# Editing a minibinder against a glycine cleavage system transcriptional repressor

The target is the glycine cleavage system transcriptional repressor from Methylococcaceae, possibly just one domain of it.

Target sequence: MQIVATILGADRLNLIADIGQVVSECRCTLLESRLTELGTEFAGHLMVEGNWNHIARFESALENLAARYALKIHMRRLPEDKPREEDAIPYAVDVVAGESGSHLYELADFFAARHIKILDVSTSRPPAPYTGTPMFIAHLTVMIPPAMKIIPLRDEFVEFCDRQNLDAILEPVKR

Starting binder sequence: QRFSKKEYFLLVYAEFRILMRKFKKGSKAAKKATAVFKEFLEKASKAKSEEEFKRLAQKAFDKMFELLREELKEQ

The predicted pose of the binder on its target:
Amino acid sequence: MQIVATILGADRLNLIADIGQVVSECRCTLLESRLTELGTEFAGHLMVEGNWNHIARFESALENLAARYALKIHMRRLPEDKPREEDAIPYAVDVVAGESGSHLYELADFFAARHIKILDVSTSRPPAPYTGTPMFIAHLTVMIPPAMKIIPLRDEFVEFCDRQNLDAILEPVKR
Amino acid sequence: QRFSKKEYFLLVYAEFRILMRKFKKGSKAAKKATAVFKEFLEKASKAKSEEEFKRLAQKAFDKMFELLREELKEQ
Repeated sequence: MQIVATILGADRLNLIADIGQVVSECRCTLLESRLTELGTEFAGHLMVEGNWNHIARFESALENLAARYALKIHMRRLPEDKPREEDAIPYAVDVVAGESGSHLYELADFFAARHIKILDVSTSRPPAPYTGTPMFIAHLTVMIPPAMKIIPLRDEFVEFCDRQNLDAILEPVKR
Repeated sequence: QRFSKKEYFLLVYAEFRILMRKFKKGSKAAKKATAVFKEFLEKASKAKSEEEFKRLAQKAFDKMFELLREELKEQ
């Protein structure tokens, strides 16, 4: 049995450790997580696996943690035994642009229009190392079907990036 | 700010391209700036350490800023 939980609230020094302790003490297996500080806030999600009894303990323990720290949480039990798509090949996409409009939509639309699933996205706006001007950075993991020809895709992506004034790298995720 | 090596290189590369757009198209300064950029890319690909890469980048950006200042004086 699998459950996904989301967590939002004020960041605290030991919050990630406390979440990890809940997983371990409830005898759940942590399958996946994204746990991040955003400004003064903590935001994240995790997926855990366990038997019915362990998951029930996890739900209760996470609710108690949330009450203690005044966190907003939401949990969802996942459907039983869905086959995962295992044939798609993960590719890393690294994108940089100068300060300009939103690039997230255009990036996501490029891959969605080609039926390429985006597994993960992170973005930030750091100052440029030498000029100090705000920049845009995105890192995506995309799942490319093995039947798709990578050379034409790279060509289309390069052309797309040129039109959008993006500098980008598209390469397979190394194992 | 912490960046992976790949992110840092891409940031520096993008920053160069943005700075290049500030030069008047076809000017003497733009041609010299292109040469500075090409030399940086060649030397940076051979850099043995992060410290050497940063030193090469700083030198290249200093030259780029000098070229831009000289172009503005000629206007």

Every structure here is computed, and every verdict on binding is a prediction drawn from those structures, not a measurement.

## Y13→G, A57→L and F61→E

Binder Y13, in helix 1, rests against target D167, while A57 and F61, in helix 3, touch target Y130. Which way, if any, do these edits move predicted binding?

Sharply downward, and the starting design remains the incumbent. No reliable complex emerges. Glycine can loosen a helix, and glutamate puts charge where an aromatic ring met the tyrosine, but no single edit can be blamed.

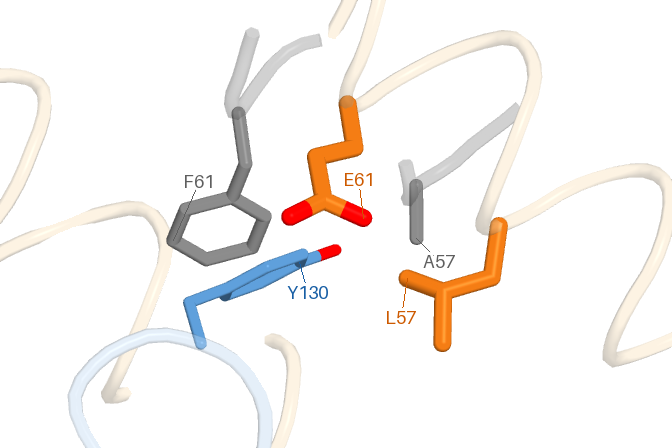
F61→E and A57→L beside target Y130, with old side chains in gray, new ones in orange and target residues in blue. The close-ups each come from a single predicted structure, whose polar contacts are dashed; the text follows the consensus of the predictions, so the two can differ.

## E7→Q, I18→L and S45→A

In helix 1, binder E7 sits near the like charge of target D94, and I18 touches target M135. S45, in helix 2, has no regular partner on the target. Are these edits deleterious?

No, they are predicted to be advantageous, and this variant becomes the incumbent. Q7 grazes target D94, V96, I137 and H139, L18 still meets M135, and A45 stays out of the interface. Relief of charge repulsion is a plausible reason, though it is not isolated. The gain comes despite binder K6 losing its salt bridge to target D94.

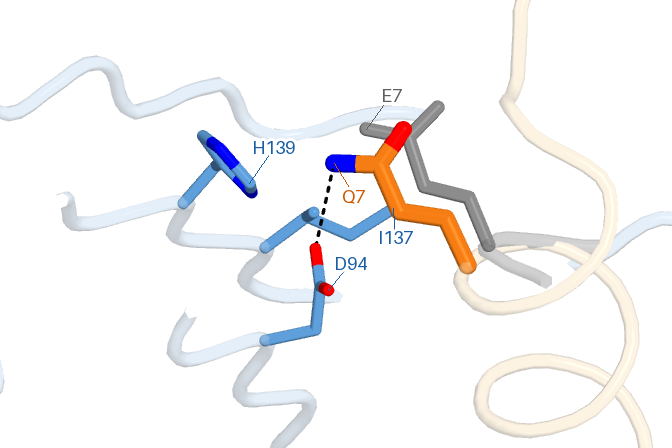
E7→Q with target D94, I137 and H139.

## V12→L

Binder V12, in helix 1, lies against target Y130. True or false: leucine here strengthens binding?

False; predicted binding weakens, and the incumbent stays. L12 still reaches the tyrosine, but the backbone of binder K54 loses its hydrogen bond to it. The longer side chain may nudge the ring out of position.

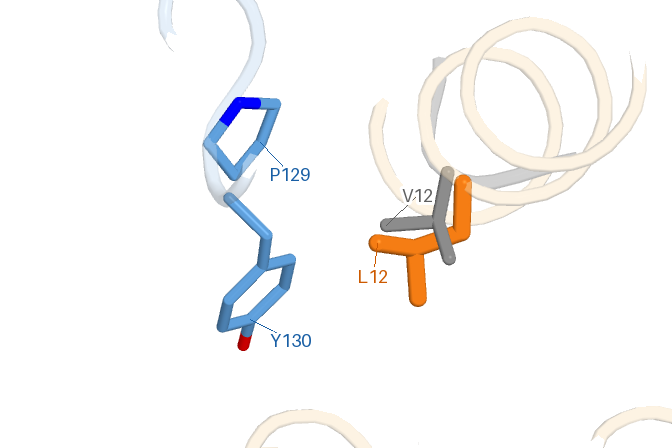
V12→L with target P129 and Y130.

## E15→Q

From helix 1, binder E15 touches target loop residues A128, Y130 and T131. It hydrogen bonds to the backbone of the last two and to the T131 side chain. Is glutamine likely to strengthen binding?

No, it is predicted to weaken it, so E15 stays. Q15 keeps the backbone bonds and adds contact with target P129, but loses the bond to the threonine side chain. A carboxylate, with both oxygens accepting hydrogen bonds, probably suits this loop better than an amide.

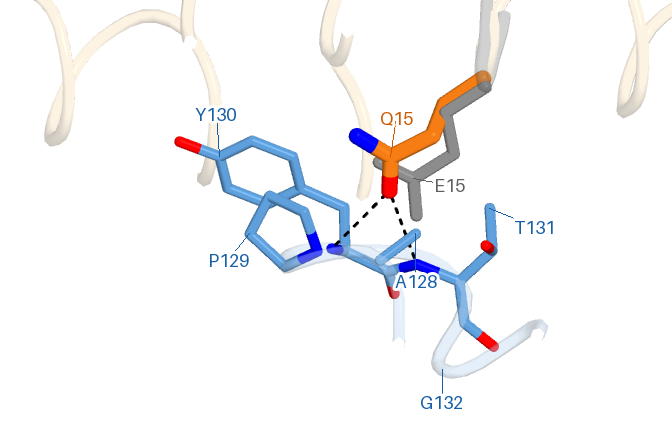
E15→Q with target loop residues A128 to G132.

## Q7→F, Y8→Q and A57→V

Binder Q7 skims the target strands around D94, Y8 touches target P129 and hydrogen bonds to Y130, and A57 sits against that same tyrosine. A colleague expects this variant to bind more poorly than the incumbent. Do the predictions agree?

They do, and the edits are dropped. F7 meets target D94 and I137, but Q8 lets go and V57 only brushes P129. Binder F3 loses target P126 and I137, and binder L11 loses M135. New contacts elsewhere, including a hydrogen bond from binder D62 to target Y130, apparently fail to compensate.

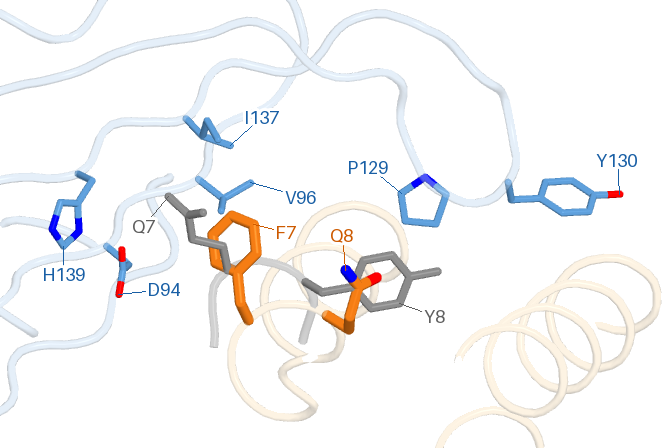
Q7→F and Y8→Q with target D94, V96, P129, Y130, I137 and H139.

## A14→R and R17→M

In helix 1, binder A14 touches target V96, and R17 forms a salt bridge with target D167. Does this pair push predicted binding up, down or neither?

Neither; it stays about level, and the incumbent is kept. M17 leaves the interface, while R14 takes over the bridge to D167, hydrogen bonds to target N165 and the V96 backbone, and reaches A97 and M135. The positive charge seems able to serve from either helical turn.

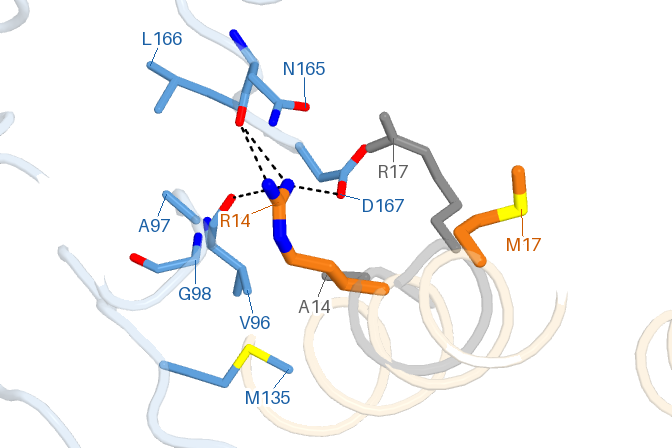
A14→R and R17→M with target V96, A97, G98, M135, N165, L166 and D167.

## Q7→S and F65→Y

Binder Q7 lies lightly against target D94 and nearby strand residues, and F65, in helix 3, touches target T131. Do these edits harm binding?

Yes, severely in the prediction, and neither is kept. The variant has no trustworthy placement on the target. Serine has less reach and tyrosine adds a hydroxyl to accommodate, but without contacts to inspect the cause remains open.

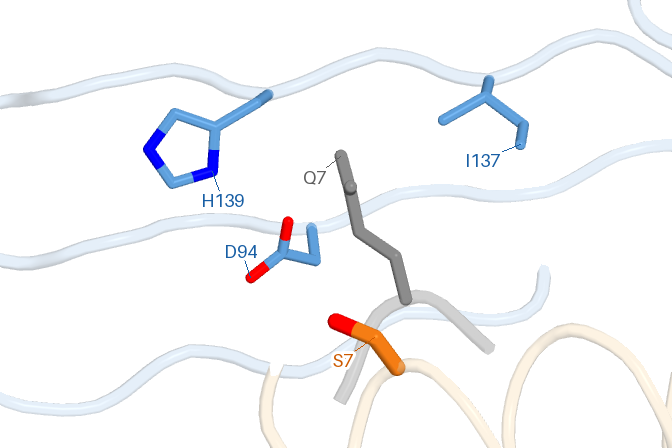
Q7→S near target D94, I137 and H139, with the variant laid onto the earlier design's pose.

## E15→R and A57→R

Binder E15 hydrogen bonds to the target loop at Y130 and T131, and A57 nestles beside Y130. Is it true that two arginines here strengthen binding?

It is false; predicted binding falls steeply, and the incumbent holds. No dependable complex forms in the model. Arginine donates hydrogen bonds where glutamate accepted them, and is far bulkier than alanine, so either edit could be responsible.

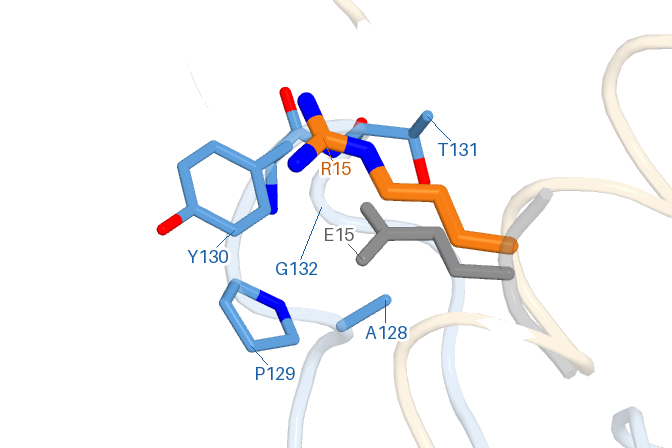
E15→R near target residues A128 to G132, with the variant laid onto the earlier design's pose.

## A14→G, E15→M and F61→D

Binder A14 meets target V96, E15 bonds to the target loop, and F61 leans on target Y130. Is this combination likely to tighten binding?

No, it is expected to weaken it greatly, and it is set aside. Again the modelled position is too uncertain to read. Each edit has a plausible cost: glycine removes a methyl group, methionine cannot replace the carboxylate's hydrogen bonds, and aspartate exchanges a ring for a charge.

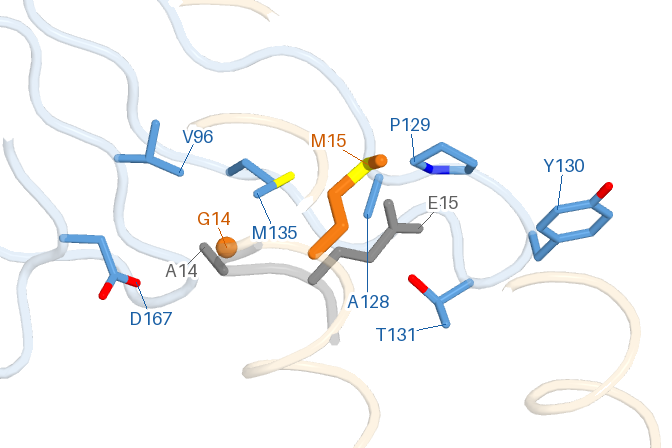
E15→M and A14→G with target V96, A128, P129, Y130, T131, M135 and D167.

## E15→D

Binder E15 bonds to the backbone of target Y130 and T131 and to the T131 side chain. Aspartate is one carbon shorter. Would a colleague be right to expect poorer binding?

No, the variant is predicted to bind more strongly and becomes the incumbent. D15 keeps those hydrogen bonds and also touches target P129. Binder Q7 gains contact with target I137, L18 with T133, and L19 with T131. The shorter acid may draw helix 1 closer, outweighing the loss of binder K54's backbone bond to target Y130.

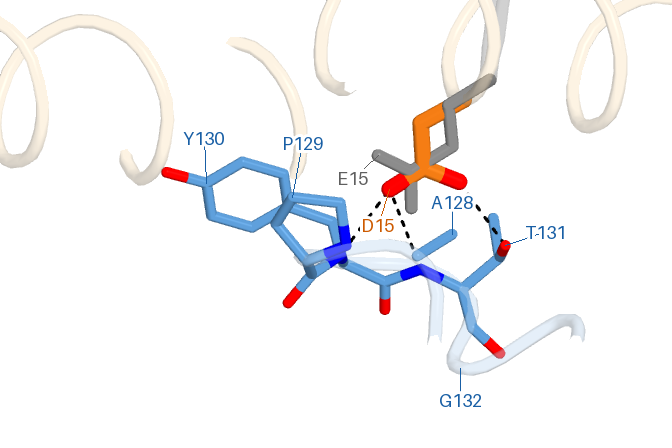
E15→D with target residues A128 to G132.

## A57→I and F61→L

Binder A57 and F61 both lie against target Y130. Where does predicted binding go with these aliphatic replacements?

A long way down, so the incumbent stands. L61 still touches the tyrosine, but I57 does not. Binder Q58 also loses that ring, F65 loses target T131, and Q7 loses target I137. Helix 3 appears to fit the loop less well, suggesting that shape matters here as well as hydrophobicity.

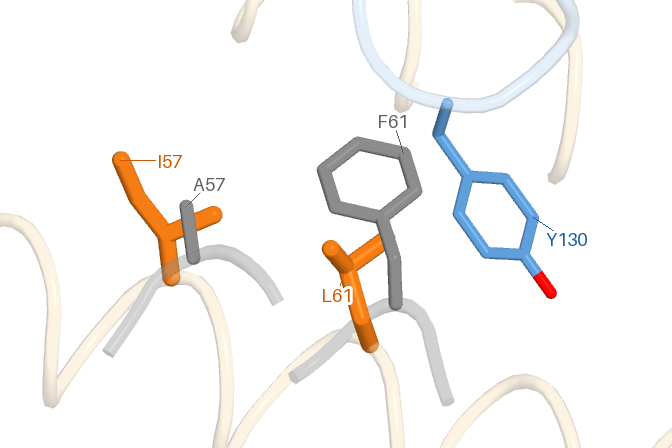
F61→L and A57→I beside target Y130.

## Q58→G and F65→Q

In helix 3, binder Q58 touches target Y130, and F65 now touches both Y130 and T131. Is replacing them deleterious?

No, the prediction improves, and this variant takes over as the incumbent. G58 only grazes the tyrosine, and Q65 makes no lasting contact. However, binder V12 gains target P129 and Y130, and binder F16 gains Y130. Less bulk on helix 3 may let the loop settle against helix 1, although binder Y8 loses its hydrogen bond to Y130 and L19 loses T131. Neither edit can be credited alone.

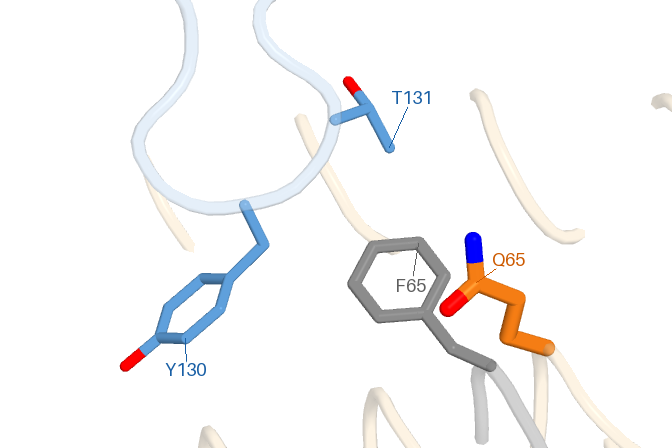
F65→Q with target Y130 and T131.

## R21→H and A57→R

Binder R21, in helix 1, brushes target N165, and A57 still adjoins target Y130. True or false: this pair improves binding?

False; modelled binding is much weaker, and both edits are discarded. H21 has no stable partner. R57 touches Y130 and hydrogen bonds to it, yet binder Y8 and V12 lose target P129, and V12 loses Y130 too. The arginine may win its bond by displacing the loop from helix 1.

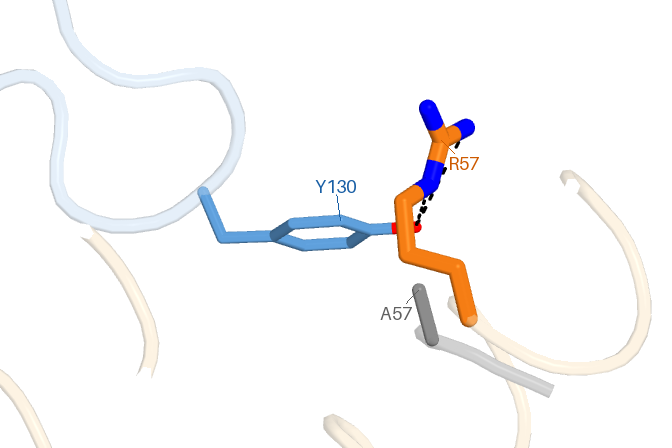
A57→R beside target Y130.

## Y8→F and L10→F

Binder Y8 rests on target P129, while L10 lies across two target strands, at D94 to V96 and D167 to I169. Are phenylalanines likely to help?

No, predicted binding drops heavily, and the incumbent remains. Both rings keep the old partners, but binder F3 loses target P126, Q7 loses I137, and L11 loses V96. Added contacts with target T131 do not rescue it. F10 may prop the helix away from the strands, though Y8→F could also contribute.

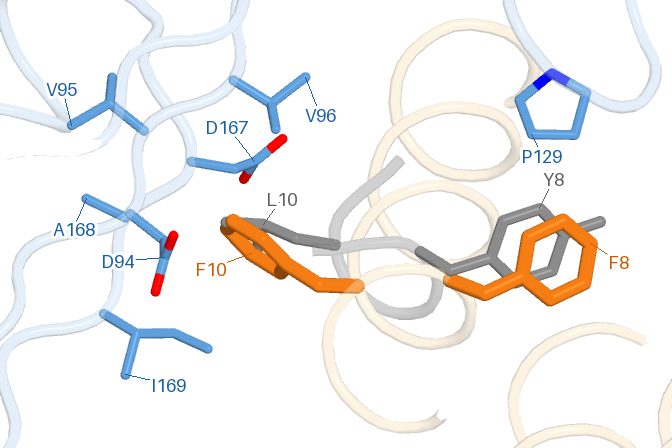
L10→F and Y8→F with target D94 to V96, P129 and D167 to I169.

## K22→Q

Binder K22, in helix 1, has no consistent contact with the target. A colleague thinks glutamine here will bind more poorly. Is that so?

No, predicted binding is comparable, and the incumbent keeps its lysine. Q22 does not engage the target either, which probably explains why removing the charge matters so little.

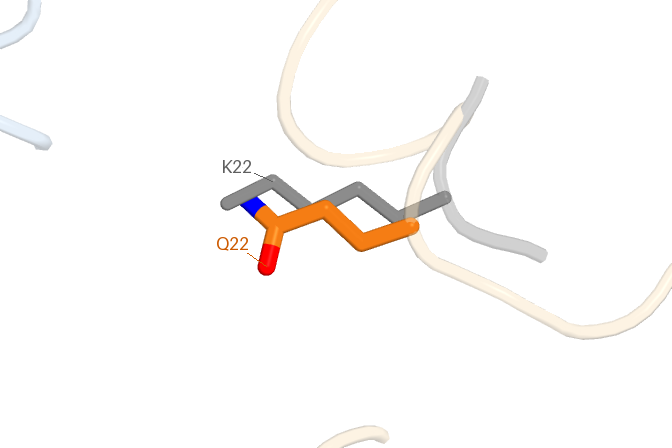
K22→Q, with no target residue close enough to be drawn.

## F3→A and F61→I

Binder F3, in the loop before helix 1, touches target P126 and I137, and F61 touches target Y130. In what direction, if any, does predicted binding shift?

Steeply downward, leaving the incumbent in place. A3 no longer reaches the target. I61 retains the tyrosine, but binder F16 loses it, while Q7 loses target I137 and A14 loses V96. Removing rings at separate sites probably loosens the whole fit, though their shares are unknown.

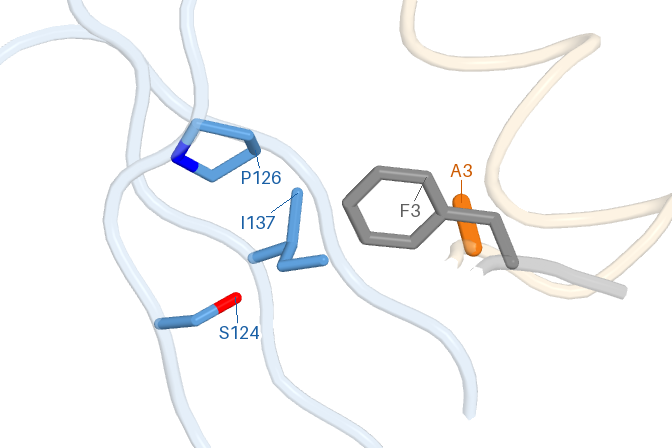
F3→A with target S124, P126 and I137.

## D15→E and G58→R

Binder D15 hydrogen bonds to the target loop at Y130 and T131, and G58 makes only glancing contact with Y130. Are longer side chains here detrimental?

Yes, the predicted loss is large, and the incumbent is retained. E15 keeps the hydrogen bonds and R58 meets Y130, but binder F16 loses that ring and L18 loses target M135. Binder K54's backbone bond to Y130, which the incumbent had regained, also goes. The earlier single edit already favored aspartate over glutamate, and arginine may add crowding.

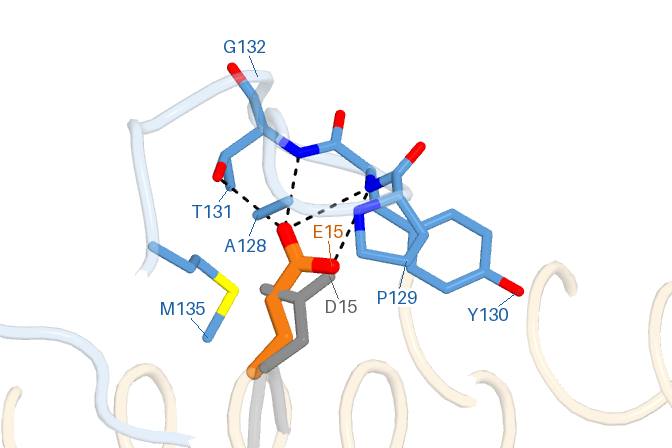
D15→E with target residues A128 to G132 and M135.

## What the predictions favor

The best design carries E7→Q, E15→D, I18→L, S45→A, Q58→G and F65→Q. It has a confidently modelled interface and is predicted to bind far better than the start.

Final binder sequence: QRFSKKQYFLLVYADFRLLMRKFKKGSKAAKKATAVFKEFLEKAAKAKSEEEFKRLAGKAFDKMQELLREELKEQ

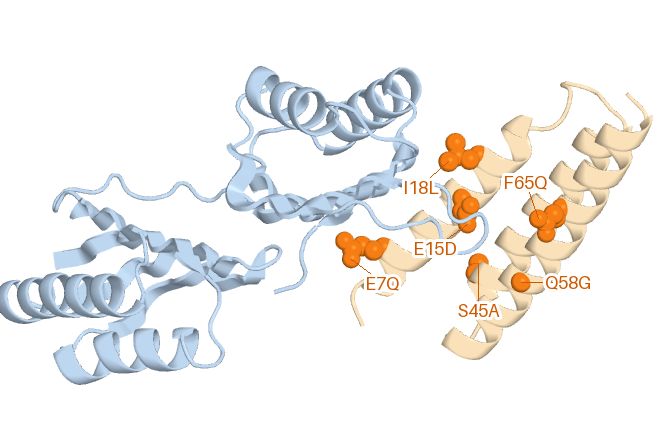
The whole final complex, with the target in pale blue, the binder in pale orange and side chains that differ from the start as orange spheres.

Along the target's strands, the predictions favor a nonpolar face made of binder F3, L10, L11, A14 and L18, covering V96, M135, I137 and I169. The target's acids suit neutral or positive partners: binder Q7 hydrogen bonds to D94, K6 pairs with E171, and R17 with D167.

At the target's loop from A128 to T131, the clearest preference is a short carboxylate at binder position 15, where aspartate beats glutamate and glutamate beats glutamine. Target Y130 is held by binder V12, F16, A57, F61 and the K54 backbone, with Y8 against neighboring P129. The side chains of binder Q58 and F65 appear dispensable, though the choice of replacement may matter.

The predictions argue against leucine at binder position 12 and, less directly, an acid at 7 or a ring at 10. Every variant that enlarges A57 or replaces F3 or F61 also fares worse, although always alongside other edits. Overall, they favor a close fit around target Y130 over new contacts that disturb the existing ones.